# Fitting a helical minibinder to a phage head-tail adapter protein

The target is a phage head-tail adapter protein from Eubacteriales, or possibly one domain of it: MIANKIKPKIVKAINKLPTKAIIKRNSVNEFGEPEGEVVICEVTGLFHEGNNQVTSISMDKGEVKRNKQQFLMVVYDDETMKIKENDIAYIDNDKFEIKDLGNQNRMNVYLDLNLKLVK

The starting design is a minibinder of 64 residues: MTKEEELASLRHILKGLKTAYRVSKRALDAPGPAEQDERDYKEILPMLAAAIREVQAEIRRVEQ

Here is the predicted structure of the unmutated complex.
């Protein structure tokens, strides 16, 4: 199938511009209380800002601010299939919430994780 | 797999390839890449362009 032919090419592109991320998930104890974070997987992906399209406009003291979308494209495999929405991606010193998997999972080729910086 | 499902999958693949191409080209065009990095990007861009054309051709085949 064409997907099997294309997947290695996406992997090659990622490996030339690798961004490493640690994906974690909040855990709870048997009483439903927060108990910290567990590591879901460690991934390498292609960090990008989409087409630099403004995804929202905010007014802050009369100035228009643009909120850029940020993404991490990762290969779909046995590790990245574990990733879920609302997981946390740690990239360098930044913490991101995964808002959307960006996965049209028909061909199992890649995820395009939509990231929101946690302030 | 239905025709619509196959087209959706192919378009998803195409989008990923175009994203990878755009990011790689921007990195190559950025000021001051190391000579080794420049060679790597020059190899990757033609590969991605060829893959994009191949997927586009497959989409046309399926749409017929």
């Amino acid at each position: 199938m064409i997907a099997n032919k294309i997947k290695p090419k996406i992997v090659k592109a990622i490996n030339k511009l690798p961004t490493k991320a640690i994906i974690k998930r909040n855990s709870v104890n048997e009483f439903g209380e927060p108990e910290g974070e567990v590591v879901i997987c460690e991934v390498t992906g292609l960090f990008h800002e989409g087409n630099n399209q403004v995804t929202s406009i905010s007014m802050d003291k009369g100035e228009v601010k643009r909120n850029k979308q940020q993404f991490l494209m990762v290969v779909y495999d046995d590790e990245t299939m574990k990733i879920k929405e609302n997981d946390i991606a740690y990239i360098d010193n930044d913490k991101f919430e995964i808002k959307d998997l960006g996965n049209q999972n028909r061909m199992n080729v890649y995820l395009d994780l939509n990231l929101k910086l946690v302030k | 797999m239905t025709k619509e499902e196959e087209l959706a999958s192919l378009r998803h693949i195409l989008k990923g390839l175009k994203t990878a191409y755009r990011v790689s080209k921007r990195a190559l065009d950025a000021p001051g890449p190391a000579e080794q990095d420049e060679r790597d990007y020059k190899e990757i861009l033609p590969m991605l362009a060829a893959a994009i054309r191949e997927v586009q051709a497959e989409i046309r085949r399926v749409e017929q």

The site on the target has three parts. A helix presents nonpolar Ile2, Ala3, Ile6, Ile10 and Ala13 beside Lys5, Lys9, Lys12 and Lys16, with Leu17 just past its end. Strands contribute Leu46, His48, Met73 and Tyr110, and a loop runs from Asn103 to Val109. The binder lays two helices across this surface.

Every statement about binding comes from a computed assessment of the interface, and the structures too are predicted rather than measured. Each design is compared with the parent sequence, meaning the best one found up to that point.

## The target's strands and the end of its helix

According to the model, Ile44→Val in binder helix 2 likely diminishes binding greatly. Isoleucine lies against target Lys12, Ala13 and Lys16, whereas the valine design cannot be placed reliably. Valine is one carbon smaller and may fall short of the alanine and the nonpolar stems of the lysines, though that hardly explains so large a loss.

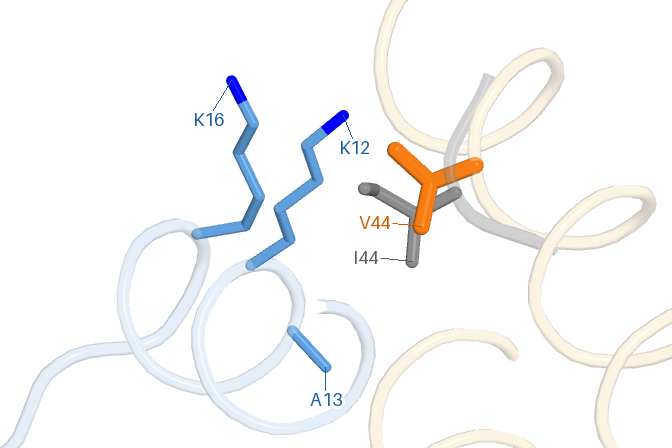
Ile44→Val is laid onto the parent's pose near target Lys12, Ala13 and Lys16, with the old side chain gray, the new one orange and target residues blue. Each close-up shows one of several predicted models, with close polar atoms joined by dashes; the text counts only contacts that most of the models share.

Placed in helix 1 of the parent sequence, Gly16→Leu seems highly unfavorable to predicted binding. The glycine backbone forms a hydrogen bond with target Tyr110, and with leucine no dependable complex emerges. Having no side chain, glycine probably allows a close approach that leucine obstructs.

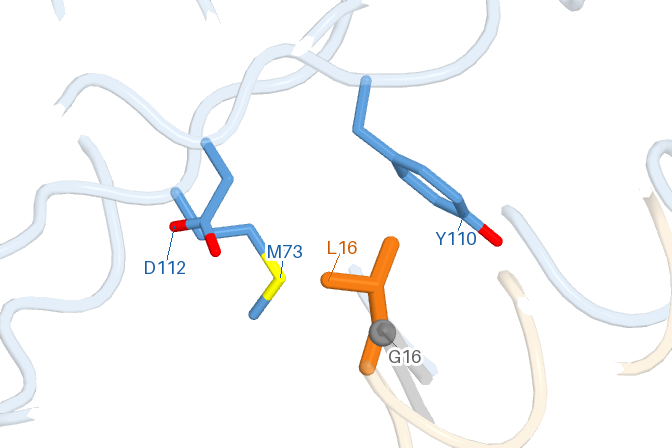
Gly16→Leu is shown with target Met73, Tyr110 and Asp112.

With Asp40→Tyr in helix 2, computed binding comes out much weaker than for the parent sequence. Aspartate rests against target Lys16 and forms a salt bridge with it. Tyrosine removes the charge and adds a bulky ring, either of which could be why the binder's position becomes uncertain.

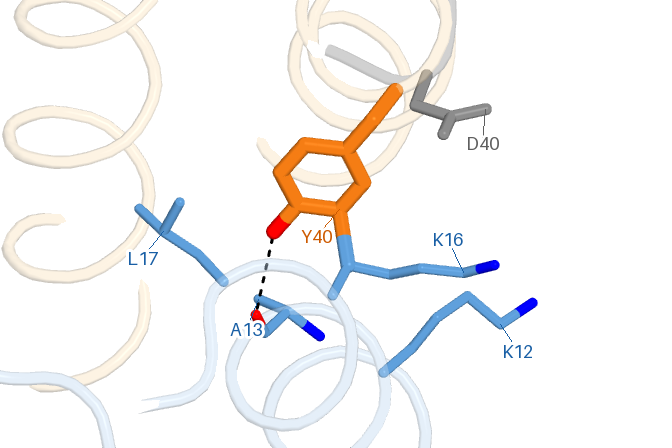
Asp40→Tyr is shown with target Lys12, Ala13, Lys16 and Leu17.

For Arg22→Gln in helix 1, the predicted verdict is strongly detrimental. Arginine only grazes target His48, Gly50 and Asn51, yet the glutamine design has no well-defined placement. These faint contacts do not explain the result.

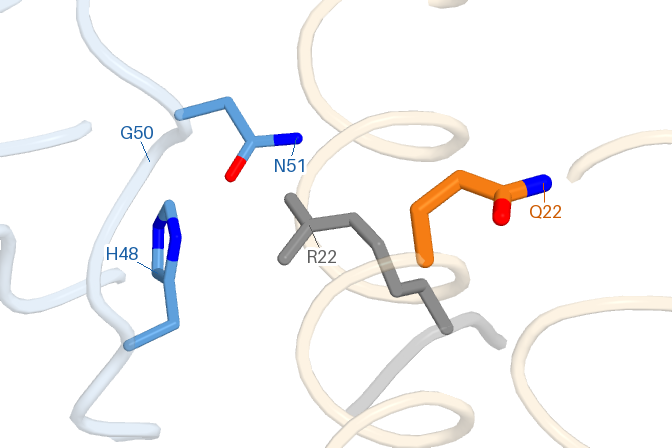
Arg22→Gln is shown with target His48, Gly50 and Asn51.

Consider Ala20→Leu in helix 1, which is predicted to improve binding greatly. Alanine scarcely reaches target Ala13, Leu46 and Met73, while leucine nestles against all of them and Ile10 as well. It appears to fill a hydrophobic hollow between the target's helix and strands, outweighing the contacts that binder Val23 loses with target His48 and binder Ala27 with target Leu17. This design becomes the parent sequence.

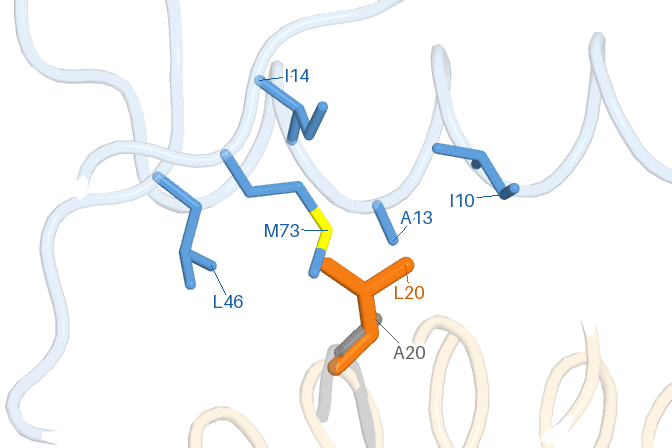
Ala20→Leu is shown with target Ile10, Ala13, Ile14, Leu46 and Met73.

## Along the target helix and beside Tyr110

The set His12→Arg, Leu17→Ile, Val55→Trp and Glu58→Phe is predicted to underperform the parent sequence by a wide margin. In the parent's helix 1, His12 packs and hydrogen-bonds with target Tyr110, and binder Leu17 meets target Ile6. In helix 2, Val55 and Glu58 touch target Ile6 and Ile2, respectively. The edited binder finds no reliable fit. The new aromatic rings may crowd the target helix, but no single edit can be blamed.

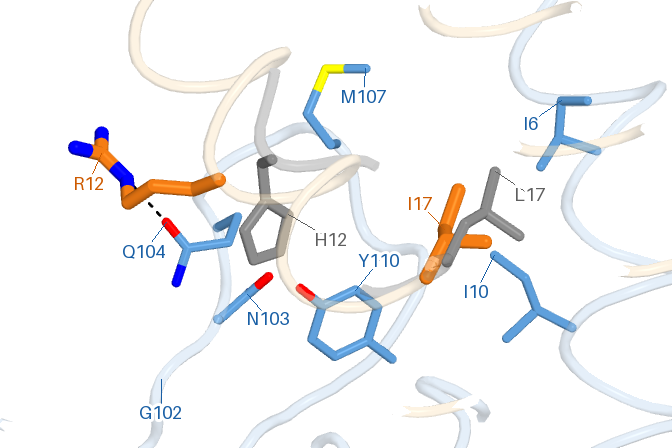
His12→Arg and Leu17→Ile are shown with target residues including Ile6, Ile10, Met107 and Tyr110.

From what the model says, Val55→Glu in helix 2 likely weakens binding severely. Valine covers target Ile6, which glutamate hardly meets. Binder Ile13 also leaves target Ala3, although contacts form elsewhere with target Lys16, Leu17 and His48. A carboxylate is probably a poor partner for the nonpolar patch around target Ile6.

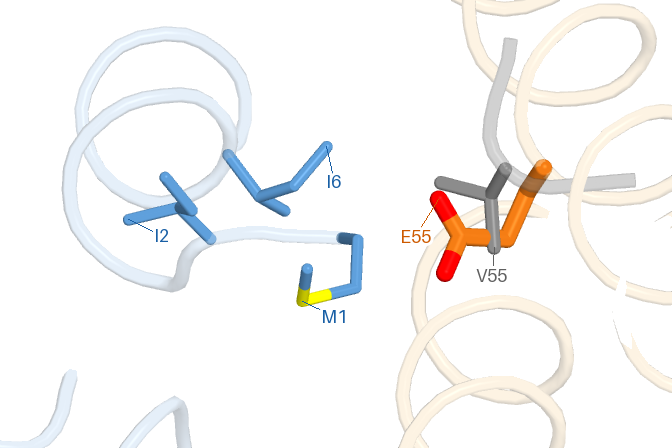
Val55→Glu is shown with target Met1, Ile2 and Ile6.

It seems that Leu48→Gln, also in helix 2, is very unfavorable to modelled binding. Leucine sits against target Ala13, and glutamine keeps only a glancing contact. The cost may come from placing a polar amide in nonpolar surroundings, where its hydrogen bonds would go unsatisfied.

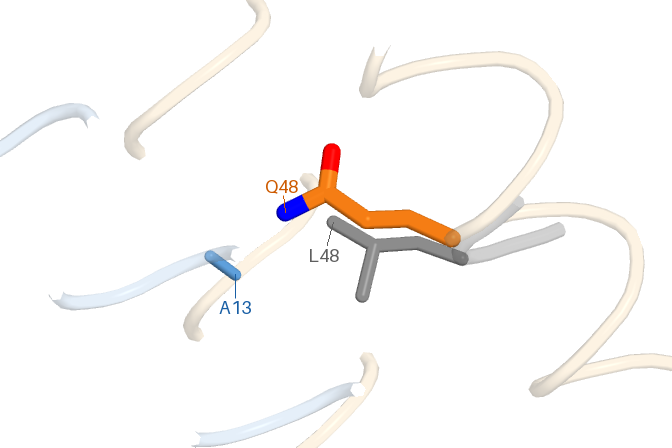
Leu48→Gln is shown with target Ala13.

With His12→Tyr in helix 1 and Ala51→Leu, Arg53→Glu and Glu58→Leu in helix 2, predicted binding comes out weaker than for the parent sequence. Binder Tyr12 retains hydrogen bonding to target Tyr110 and extends to target Gly102, Gln104 and Met107. Binder Leu51 presses on target Ile6 and Lys9, which alanine only brushes. Position 53 has no lasting target contact in either form, and position 58 stays on target Ile2. However, binder Ile13, Met47 and Val55 lose target Ala3, Lys12 and Ile6, respectively, so the local gains may come at the expense of the wider fit.

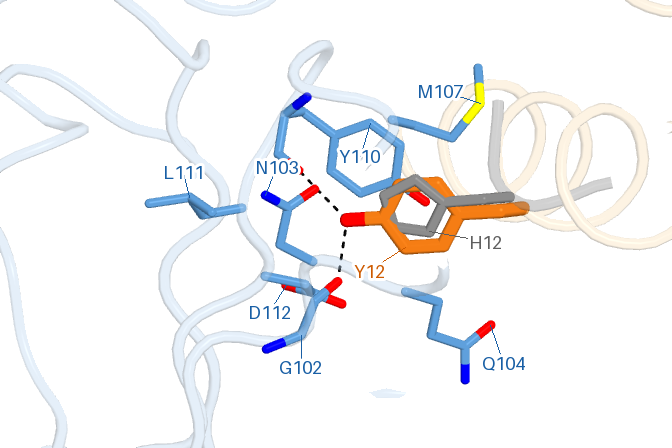
His12→Tyr is shown with target residues including Gly102, Gln104, Met107 and Tyr110.

The design combining Ala8→Met, Ile13→Trp, Leu20→Val and Arg22→His, all in helix 1, receives a strongly detrimental prediction. Methionine gains packing against target Asn105, and tryptophan adds target Lys7 and Ile10 to isoleucine's contacts with Ala3, Ile6 and Val109. Valine no longer reaches target Ile10, and histidine gives up a faint contact with target Asn51. An underfilled hollow at position 20 and crowding at position 13 are both plausible, but this design cannot separate them.

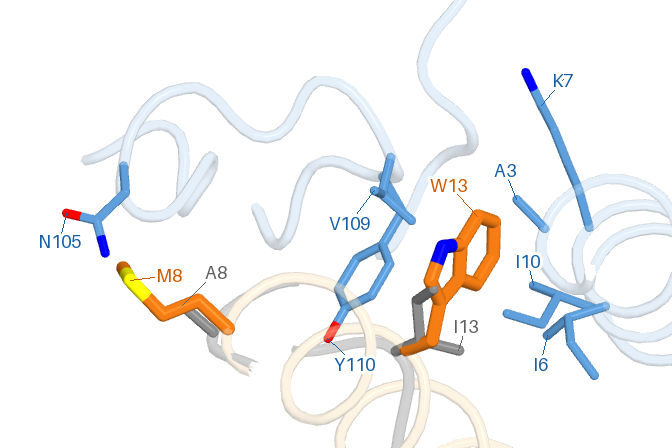
Ile13→Trp and Ala8→Met are shown with target residues including Ala3, Ile6, Lys7, Ile10, Asn105 and Val109.

Consider Glu54→Asn in helix 2, which is expected to worsen binding. Glutamate forms a salt bridge with target Lys5, whereas the shorter, neutral asparagine merely skims target Ile2. Elsewhere, contacts appear with target Gln104 and Leu17, and binder Leu20 loses target Leu46. The missing charge pair is the simplest explanation.

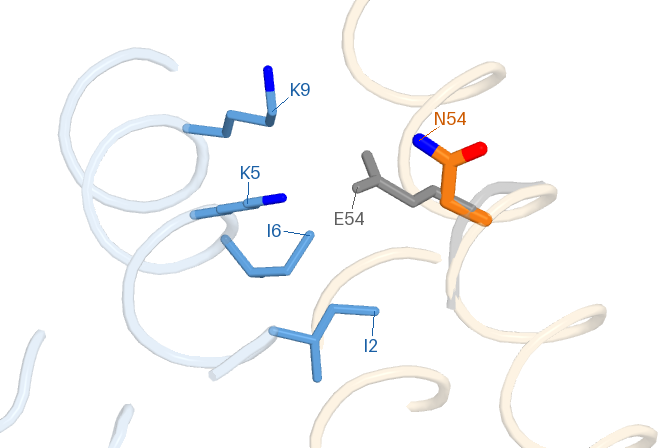
Glu54→Asn is shown with target Ile2, Lys5, Ile6 and Lys9.

## Around target Ala13 and the Met107 loop

The model suggests that Ser24→His in helix 1 likely enhances binding. Serine has only a marginal contact with target Leu17. Histidine lies against target Ala13, Lys16 and Leu17 and hydrogen-bonds to the backbone of that alanine, while binder Val23 regains target His48. A ring that both packs and donates a hydrogen bond seems well suited to the end of a helix, where backbone carbonyls often lack partners. His24 joins Leu20 in the parent sequence.

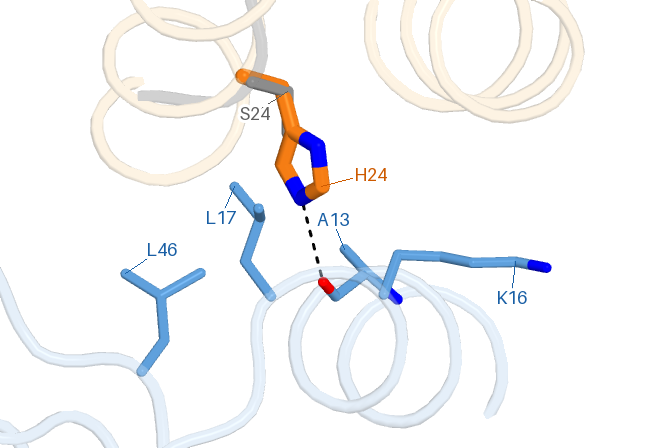
Ser24→His is shown with target Ala13, Lys16, Leu17 and Leu46.

In this parent sequence, Ser9→Gly in helix 1 seems inconsequential for predicted binding. Serine rests on target Met107, while glycine only lightly meets target Asn105 and Met107. Binder Ala27 regains target Leu17, so the serine contact is apparently either dispensable or offset. The parent keeps serine.

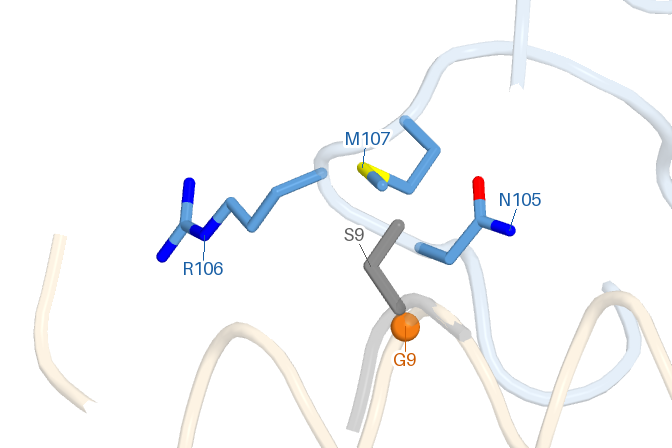
Ser9→Gly is shown with target Asn105, Arg106 and Met107.

With Ala51→Leu alone in helix 2, computed binding comes out weaker than for the parent sequence. Leucine makes firmer contact with target Lys9 than alanine does, and helix 1 gains contacts along the target loop. Yet binder Leu17, Met47 and Val55 lose target Ile10, Lys12 and Ile6, respectively. In this parent, the larger side chain may shift its neighbors off the target helix.

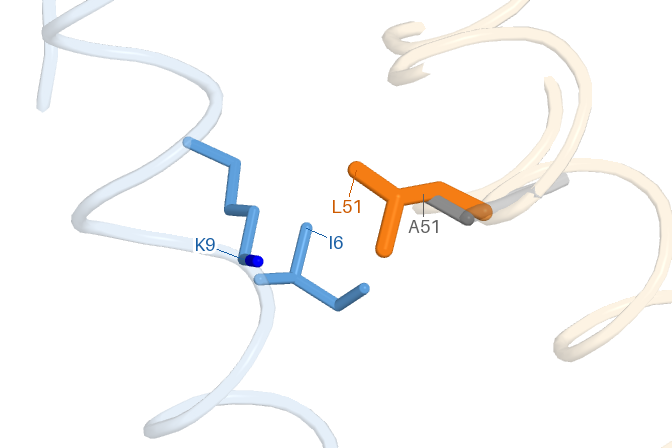
Ala51→Leu is shown with target Ile6 and Lys9.

For Arg22→Glu in helix 1, the computed verdict is no appreciable change, and arginine stays. Its slight contact with target Asn51 disappears, and glutamate finds no steady partner. Since this parent tolerates a charge reversal, a simple need for positive charge is unlikely to explain the earlier glutamine result.

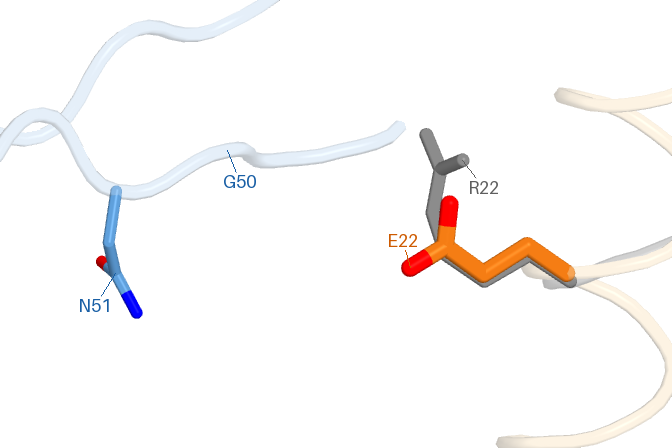
Arg22→Glu is shown with target Gly50 and Asn51.

Consider Leu48→Val in helix 2, which is predicted to leave binding about the same and is not carried forward. Like glutamine, valine largely withdraws from target Ala13, and here binder Leu20 also loses target Leu46. Because only the nonpolar replacement is tolerated, hydrophobic character probably matters more than reach, although the two edits are made in different parents.

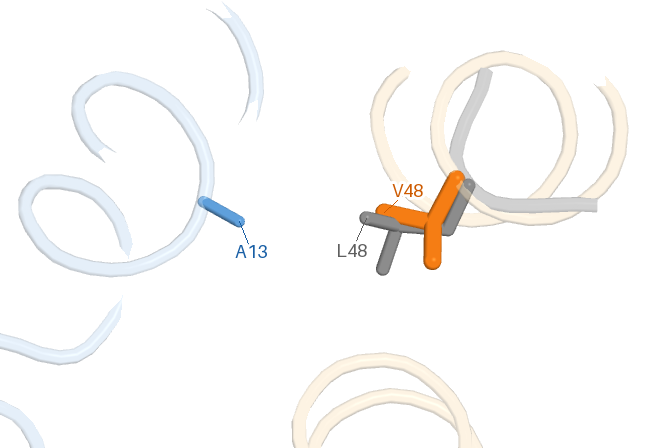
Leu48→Val is shown with target Ala13.

The set Ser9→Gly, His12→Asp, Ala34→Ser and Ala51→Leu is predicted to outperform the parent sequence. In helix 1, Gly9 loosens the contact with target Met107, and Asp12 keeps only the hydrogen bond from its own backbone to target Tyr110. Position 34, in the binder's loop, has no steady target contact before or after. Binder Leu51 again meets target Lys9, while binder Met47 and Val55 again lose target Lys12 and Ile6. Binder Ala8 and Ala27 now reach target Arg106 and Leu17, respectively.

These contacts do not readily explain the gain. Alone in the same parent, Gly9 is neutral and Leu51 unfavorable, which points to the other edits or to an interplay within the set. All four are carried forward.

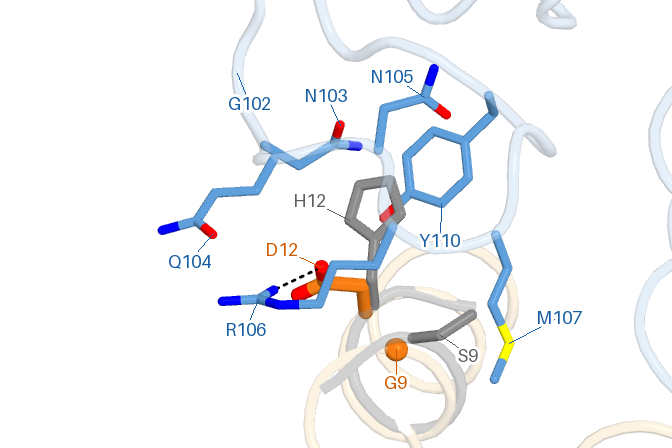
His12→Asp and Ser9→Gly are shown with target Gly102 through Met107 and Tyr110.

From what the model says, Ile13→Asn in helix 1 likely diminishes binding. Isoleucine spans target Ala3, Ile6, Met107 and Val109, of which asparagine retains only Ile6. Contacts with target Arg106 and Ile2 also lapse, while others appear with target Lys5 and Asn105, including a hydrogen bond to the latter from binder Asp12. A small polar side chain seems unable to replace the hydrophobic link between the target's helix and loop.

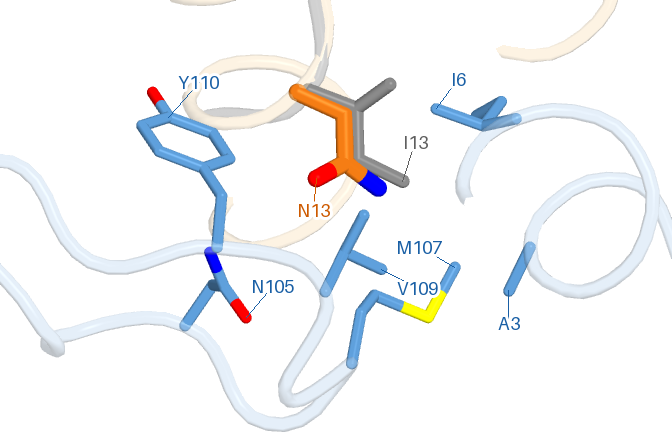
Ile13→Asn is shown with target Ala3, Ile6, Asn105, Met107, Val109 and Tyr110.

Placed together in the parent sequence, Glu6→Ile, Leu20→Ile and His24→Leu in helix 1 and Ile44→Met in helix 2 seem unfavorable to predicted binding. Binder position 6 still only grazes target Met107, and Met44 keeps isoleucine's partners. Binder Ile20 loses target Ala13, and binder Leu24 keeps target Leu17 but neither packs nor hydrogen-bonds with Ala13. Among other shifts, the salt bridge from binder Glu43 to target Lys12 breaks. A looser fit around target Ala13 may be responsible, though no edit is isolated.

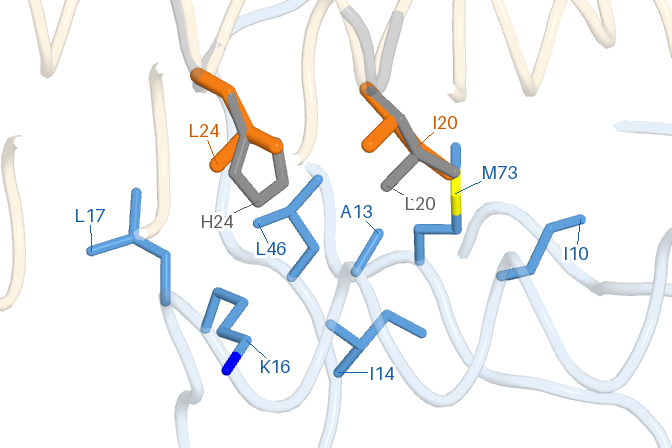
Leu20→Ile and His24→Leu are shown with target residues including Ile10, Ala13, Leu17, Leu46 and Met73.

## The whole interface

The best design carries Ser9→Gly, His12→Asp, Ala20→Leu, Ser24→His, Ala34→Ser and Ala51→Leu. Its interface is modelled with confidence, and its predicted binding is far better than that of the starting design.

Its sequence is: MTKEEELAGLRDILKGLKTLYRVHKRALDAPGPSEQDERDYKEILPMLAALIREVQAEIRRVEQ

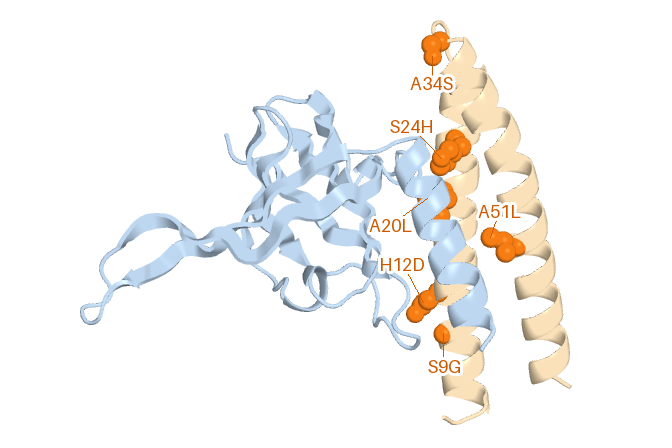
The final complex is shown with the target pale blue, the binder pale orange and the side chains that differ from the start as orange spheres.

The predictions favor a closely fitted hydrophobic center on binder helix 1. Leu20, the edit with the largest gain, fills the space among target Ile10, Ala13, Leu46 and Met73, while binder Ile13 links the target's helix to its loop. Binder Gly16 appears to leave room for target Tyr110, and binder His24 adds packing and a hydrogen bond at target Ala13. Gly9, Asp12, Ser34 and Leu51 in the binder are favored only as a group.

On helix 2, the predictions favor isoleucine at 44, nonpolar side chains at 48 and 55, and acidic ones at 40 and 54 to pair with target Lys16 and Lys5. They disfavor bulk at binder position 16, shortening at 44, polar replacements at 13, 48 or 55, and removal of either acid. Larger side chains are best avoided where their added contacts unsettle the fit along the target helix.